Mutating a nanobody against a DHHA1 domain-containing protein

The surface this nanobody covers combines several beta strands, the side of a helix and a glycine-rich loop. It belongs to a DHHA1 domain-containing protein from Gammaproteobacteria, and the sequence shown may be just one domain of that protein.

Target sequence: MKRRLVIGGHDVPVASLPYTLTSDAGHLMAQGETFAACYWDTPDGRVFSLRSADEGLDVSEIAKQYGGGGHRNASGFRVPFGHELTK

Starting nanobody: QVQLVESGGGVVQAGGSLRLSCAASGSIDFIVTSAWYRQAPGNVRRLVAAINSDGKPINYEDSVRGRFTISRDNAENTVSLQMNSLKPEDTAIYYCNVLFFLDDDLRLVDSWGQGTQVTVSS

The predicted pose of the binder on its target:
Amino acid sequence: MKRRLVIGGHDVPVASLPYTLTSDAGHLMAQGETFAACYWDTPDGRVFSLRSADEGLDVSEIAKQYGGGGHRNASGFRVPFGHELTK
Amino acid sequence: QVQLVESGGGVVQAGGSLRLSCAASGSIDFIVTSAWYRQAPGNVRRLVAAINSDGKPINYEDSVRGRFTISRDNAENTVSLQMNSLKPEDTAIYYCNVLFFLDDDLRLVDSWGQGTQVTVSS
């Protein structure tokens, strides 16, 4: 599933993928973008995995806006169902 | 492989206190968030409290606000839940949740403990 969402104020590519694929897919999708996001759903909410190229944004700063965190090029967060990013 | 070891559950009288602890061990690069959820019989599992990588609590269920305190120890990869002024309504299975990056390939993983029973008698 490919689409775009506004995350942290940035319009970025987003895909729904199994968590095992999110690192490789996220890095590929992030080429030429500020960053990219992959997500998967659990019974307890939606988990987002963010990836950026070195030329892109620090995704740890983006993830912190949603209560998450990580590294400059690899970060994540979870939101509950009902959140704007789950609609 | 990552293991979550929960402790601190049990039976306590109303008004009492318990401290739950969850230690994460294994091939962990970075813990993104840690949380406690609970599930009472016949209900869905619900978030109780969550804490971010900076040690800042990011959510408390309204019914526990002011009574429960979540904290984490990054040196020991441990998240704890101090539960004071316990009520019979707090009776549930409590689950530790950790969202983290694996240290070798930086996959983001959502991991859960087996659950620990907390029973508050009146």

Residues are numbered sequentially along each chain, not by an antibody scheme. The nanobody's CDR1 loop lies against the target's glycine-rich loop, from Gly67 to His71, while CDR3 crosses the strands and reaches the helix carrying Tyr19. All structures and binding outcomes here are computed estimates, and none has been measured. Each candidate is made from the best design so far and compared with it.

1. What happens with serine in place of Asp110, in the binder's CDR3? Prediction: the modelled interaction gets weaker. Aspartate forms a salt bridge with the target's Arg78, whereas serine offers it only a hydrogen bond. A neutral hydroxyl is probably a poorer partner for arginine than a negative charge.

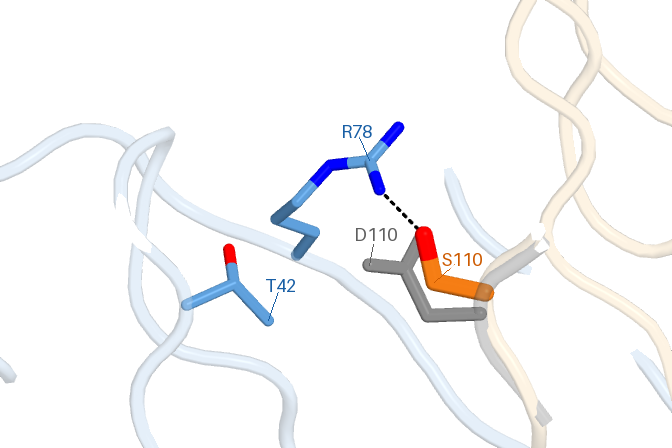
Serine in place of Asp110, with the old side chain in gray, the new one in orange and the target's Thr42 and Arg78 in blue. The close-ups each come from a single predicted structure, whose polar contacts are dashed; a bond that most other predictions lack is treated as absent in the text.

2. How does alanine fare in place of Val109, also in CDR3? Prediction: computed binding goes down. Both side chains rest against the target's Tyr19, but alanine presumably covers less of the ring. A new hydrogen bond from the binder's Thr33 to the backbone of target Gly67 does not compensate.

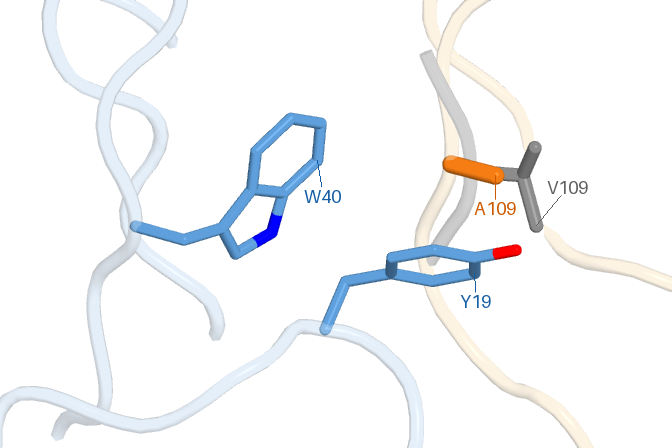
Alanine in place of Val109, near the target's Tyr19 and Trp40.

3. What about valine in place of Phe100, in CDR3? Prediction: the mutation is helpful, and Val100 is carried forward. Neither residue makes lasting contact with the target, so the contacts do not explain the gain. An effect on the loop's shape is one possibility.

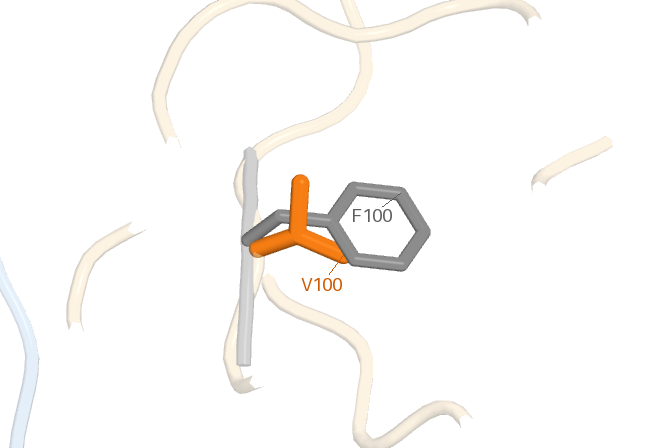
Valine in place of Phe100, with no target residue close enough to be drawn.

4. What does phenylalanine do in place of Leu99, in CDR3? Prediction: binding is much weaker. Leucine sits against Val47 and Phe77 on the target's strands. Phenylalanine keeps those neighbours and also reaches Gly76 and Arg78. Touching more residues need not mean fitting better, and the rigid ring may be too bulky here.

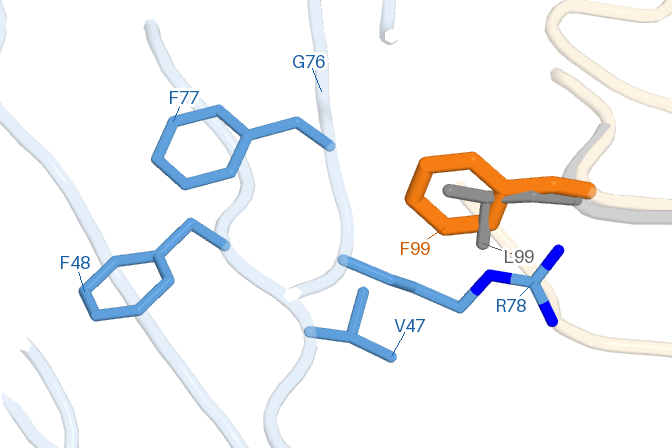
Phenylalanine in place of Leu99, beside the target's Val47, Gly76, Phe77 and Arg78.

5. Suppose phenylalanine in place of Leu99 comes with leucine in place of Phe101, also in CDR3: what follows? Prediction: computed binding goes down. Phe99 makes the same contacts as in candidate 4. Phe101 lay against the target's Ala74 and Ser75, while Leu101 only brushes Gly70, His71 and Ala74. The loss is smaller than with Phe99 alone, suggesting that Leu101 softens it.

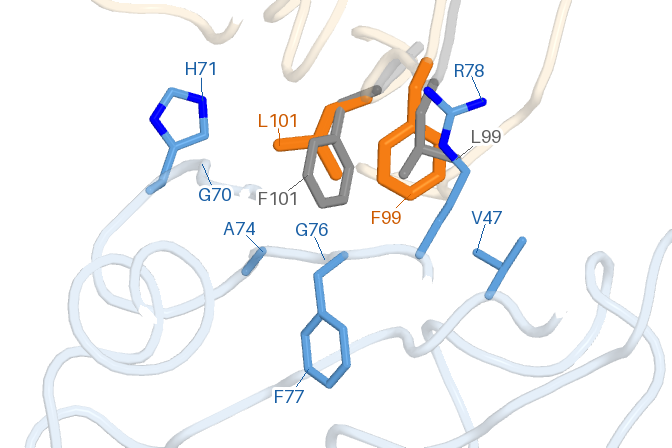
Phenylalanine in place of Leu99 and leucine in place of Phe101, with the target's Val47, His71, Ala74 and Phe77.

6. What comes of leucine in place of Asp29, in CDR1, together with histidine in place of Asp110? Prediction: the modelled interaction gets far weaker, and the nanobody cannot be placed reliably on the target. Asp29 had a hydrogen bond to the target's His71, and Asp110 the salt bridge to Arg78. Losing both may be too costly, though this candidate cannot separate their effects.

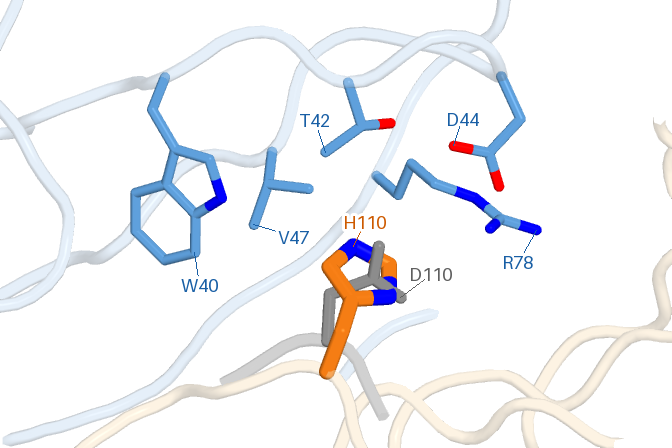
Histidine in place of Asp110, with the target's Thr42, Asp44 and Arg78.

7. How does the binder respond to glutamine in place of Phe101? Prediction: the mutation is very harmful. Glutamine still touches the target's Ala74 and hydrogen-bonds to its backbone, but the contact with Ser75 goes, as does that between binder Val32 and target Gly69. The new bond may not repay the cost of taking a polar side chain out of water.

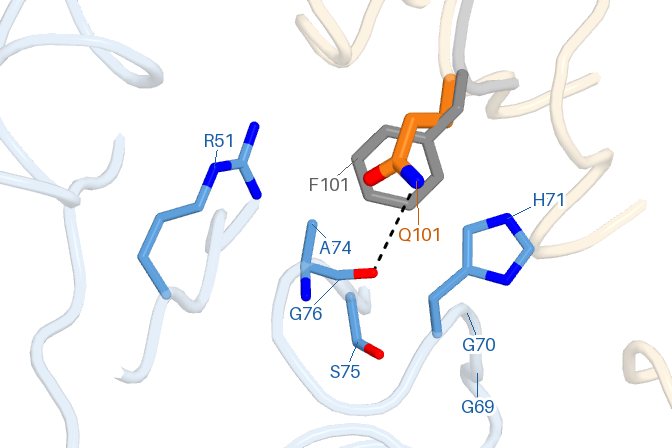
Glutamine in place of Phe101, near the target's Arg51, Ala74 and Ser75.

8. What if aspartate in place of Phe101 is paired with glycine in place of Leu106, in CDR3? Prediction: computed binding drops sharply, with no dependable model of the complex. Leu106 used its backbone to hydrogen-bond with the target's Arg51. Glycine could loosen that stretch, and aspartate puts a charge where a nonpolar ring lay, but either or both could be responsible.

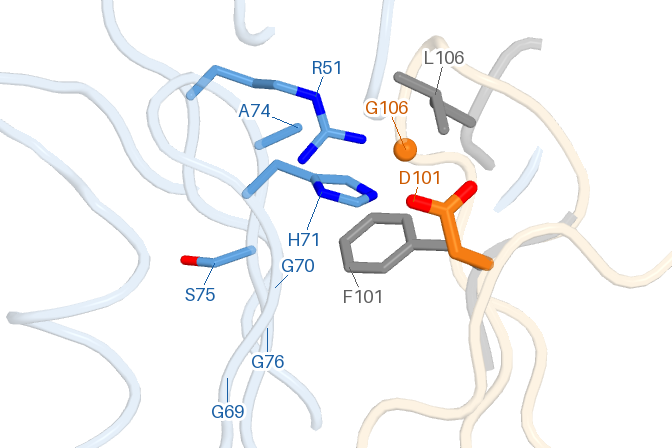
Aspartate in place of Phe101 and glycine in place of Leu106, with the target's Arg51, His71 and Ala74.

9. And tryptophan in place of Phe101, with methionine in place of Val109? Prediction: binding is much weaker, and again the nanobody's position is uncertain. Both replacements are larger than the residues that met the target's Ala74, Ser75 and Tyr19. Crowding is plausible, but there are no reliable contacts to show it.

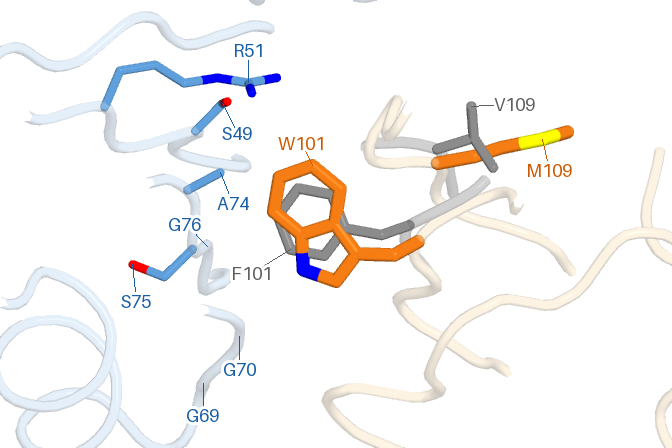
Tryptophan in place of Phe101 and methionine in place of Val109, with the target's Ser49, Arg51, Ala74 and Ser75.

10. What is the effect of asparagine in place of Leu99? Prediction: the modelled interaction weakens greatly. Asparagine stays against the target's Val47 and hydrogen-bonds to Arg78, but leaves Phe77. The salt bridge between the binder's framework Arg45 and target Asp44 also disappears. Taken with candidate 4, this suggests that the site needs both leucine's shape and its nonpolar character.

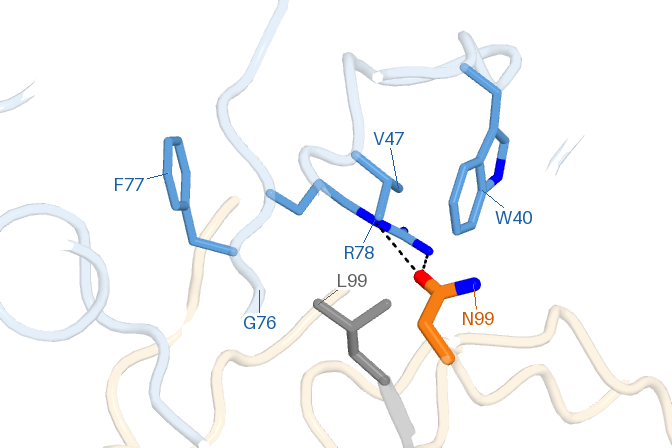
Asparagine in place of Leu99, beside the target's Val47, Phe77 and Arg78.

11. How does alanine in place of Val32, in CDR1, work alongside leucine in place of Phe101? Prediction: computed binding goes up, and both mutations join Val100 in the best design so far. Valine touched the target's Gly68 and Gly69, whereas alanine touches only Gly69, and Leu101 just grazes Arg51, Gly70, His71 and Ala74. The binder's Phe30 adds contacts with Gly69 and His71, and its Thr33 hydrogen-bonds to the backbone of Gly67. Smaller side chains may let CDR1 settle against the glycine-rich loop, although the gain cannot be assigned to either mutation alone.

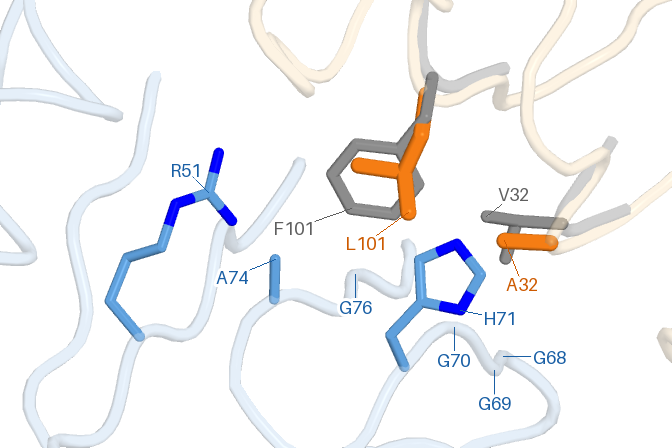
Leucine in place of Phe101 and alanine in place of Val32, with the target's Gly68, Gly69, His71 and Ala74.

12. What happens with glutamine in place of Asp29? Prediction: binding is weaker. Aspartate both touches the target's His71 and hydrogen-bonds to it, while glutamine keeps only the touch. The longer, neutral side chain seems less suited to meeting the histidine's ring nitrogens.

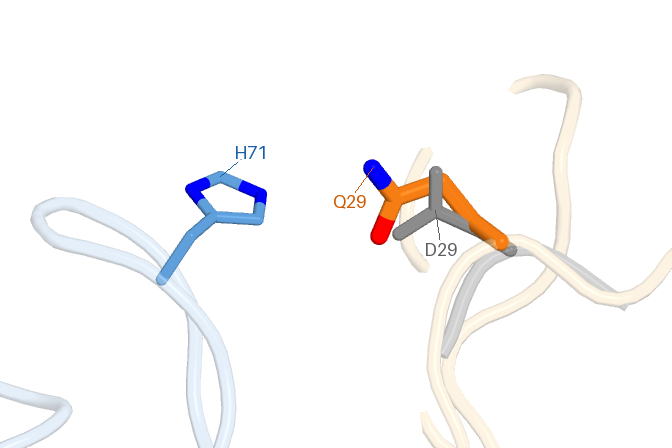
Glutamine in place of Asp29, next to the target's His71.

13. What about proline in place of Asp29? Prediction: this mutation is very harmful. Proline loses steady contact with the target, and the binder's Phe30 leaves target Gly69. New hydrogen bonds from binder Asn52 and Ser53 to the target's backbone do not make up for this. Besides removing the bond to His71, proline may bend CDR1 out of position.

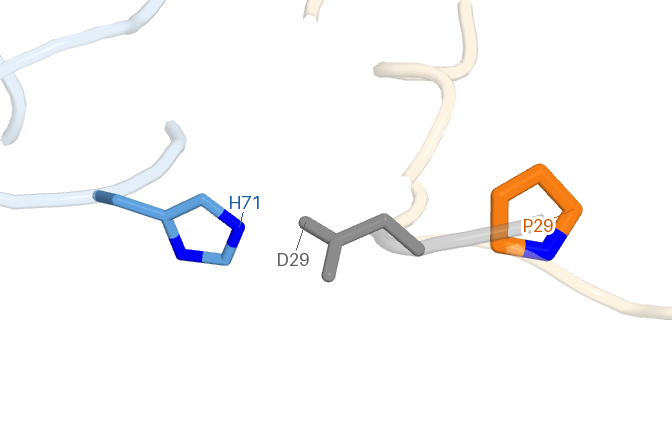
Proline in place of Asp29, shown with the target's His71.

14. How does aspartate fare in place of Arg107, in CDR3? Prediction: the mutation is harmless, with computed binding about unchanged, and it is not kept. Arginine lay against Thr20 on the target's helix, while aspartate only skims Thr20, Ser23 and Arg51. Since reversing the charge matters so little, this position probably does not depend on a charge pair.

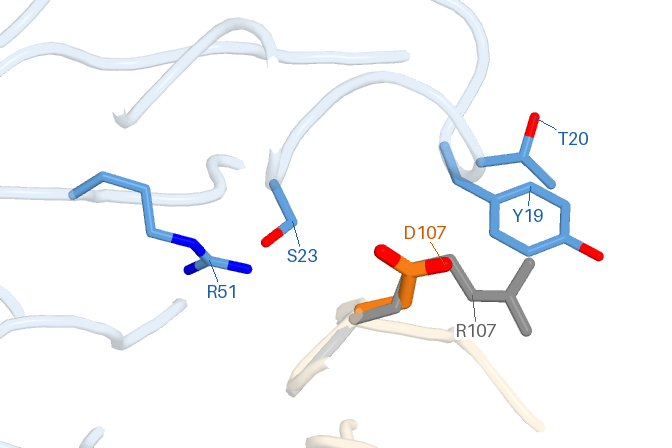
Aspartate in place of Arg107, near the target's Thr20, Ser23 and Arg51.

15. What does proline do in place of Phe30, in CDR1? Prediction: computed binding falls steeply. Phenylalanine covers the target's Gly69, Gly70 and His71, but proline reaches only His71. Glycines leave their backbone open for a flat ring to lie on, so the lost cover is a likely cause, perhaps along with a stiffer CDR1.

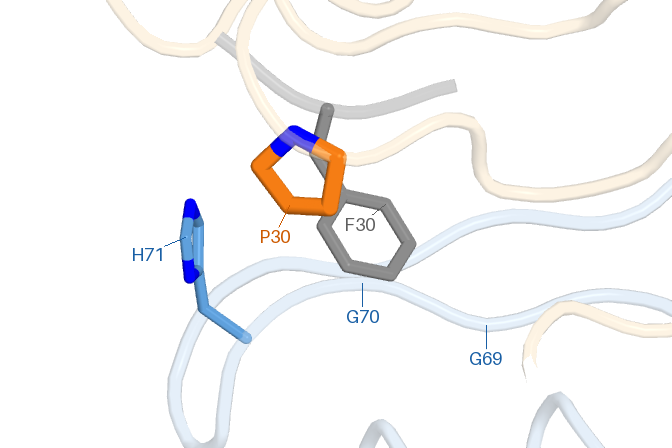
Proline in place of Phe30, beside the target's Gly69, Gly70 and His71.

16. What comes of glutamine in place of Arg107? Prediction: the modelled interaction gets stronger, and Gln107 is carried forward. The side chain's contact moves from the target's Thr20 to Tyr19, and the backbone of binder Asp105 hydrogen-bonds to target Ser23. Aspartate also removed the positive charge without a gain, so glutamine's fit against the tyrosine is the likelier explanation.

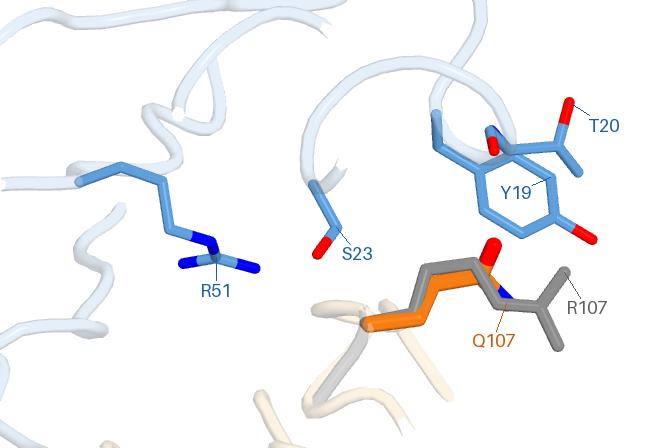
Glutamine in place of Arg107, with the target's Tyr19, Thr20 and Ser23.

17. How does leucine in place of Asp29 fare on its own? Prediction: binding is weaker. Leucine cannot form the hydrogen bond to the target's His71 and hardly reaches that residue. Binder Leu106 also loses contact with His71, and Val109 with Tyr19. Every replacement tried for Asp29 gives up the hydrogen bond, which points to it as the useful feature.

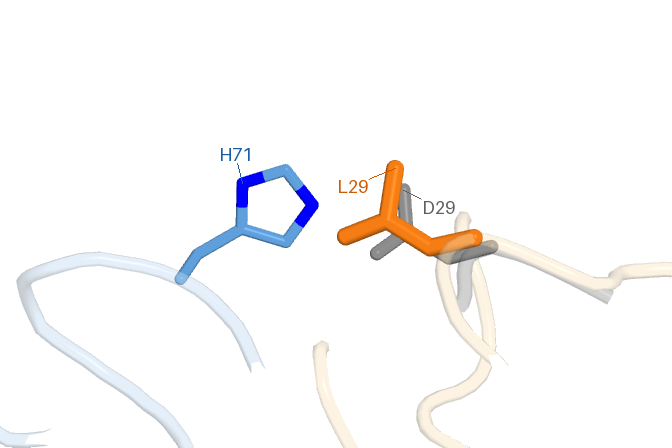
Leucine in place of Asp29, near the target's His71.

18. What if there is arginine in place of Leu101? Prediction: the mutation is strongly harmful. Leucine made only light contacts, but arginine brings a positive charge close to the target's Arg51, and binder Leu106 comes away from His71 and Ala74. Repulsion is a likely contributor, and the glutamine in candidate 7 suggests that polarity itself is also unwelcome here.

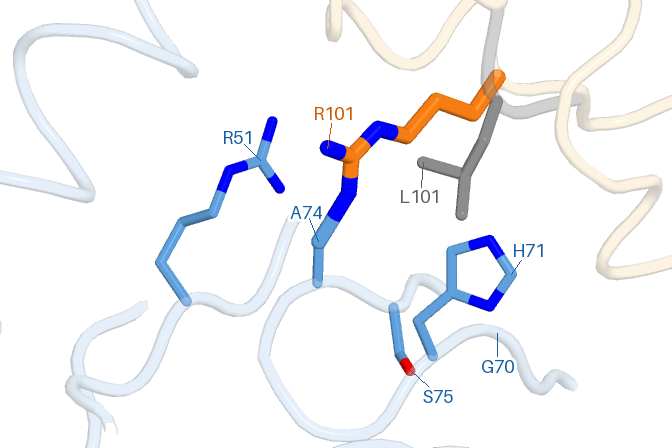
Arginine in place of Leu101, with the target's Arg51, His71 and Ala74.

19. What follows from asparagine in place of Thr33, in CDR1, with proline in place of Val109? Prediction: binding is far weaker, and no trustworthy arrangement of the complex emerges. Thr33 hydrogen-bonded to the backbone of target Gly67, and Val109 rested on Tyr19. Asparagine has a different reach and proline constrains the backbone, so either could disturb the fit.

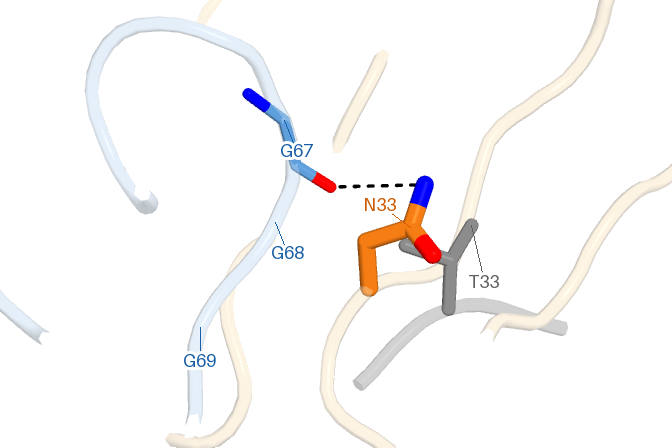
Asparagine in place of Thr33, near the target's Gly67, Gly68 and Gly69.

The best design overall is candidate 16, which has alanine in place of Val32, valine in place of Phe100, leucine in place of Phe101 and glutamine in place of Arg107. Its predicted binding is much stronger than that of the starting nanobody, and its interface is modelled with confidence.

Final sequence: QVQLVESGGGVVQAGGSLRLSCAASGSIDFIATSAWYRQAPGNVRRLVAAINSDGKPINYEDSVRGRFTISRDNAENTVSLQMNSLKPEDTAIYYCNVLVLLDDDLQLVDSWGQGTQVTVSS

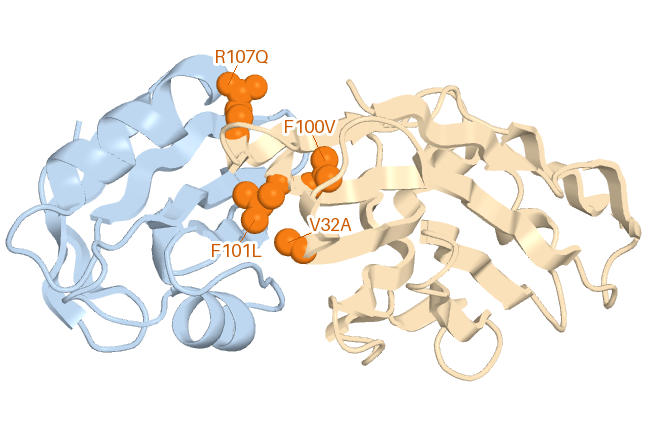
The whole final complex, with the target in pale blue, the binder in pale orange and the side chains that differ from the start as orange spheres.

For this target, the predictions favor short acidic side chains at two binder positions: Asp29 facing the target's His71, and Asp110 facing Arg78. They favor leucine at 99 against Val47 and Phe77, the ring of Phe30 over the glycine-rich loop, and Val109 with Gln107 against Tyr19. Alanine at 32 and leucine at 101 are favored as a pair, and valine at 100 for reasons the contacts do not reveal. The final model also keeps binder Arg45 paired with target Asp44, and Leu108 against Trp40, though neither position was varied.

The predictions argue against proline at 29 or 30, an aromatic ring or a polar amide at 99, shrinking 109 to alanine, and glutamine or arginine at 101, beside the target's Arg51. Throughout, they favor side chains that suit the local shape and charge over those that merely add a contact.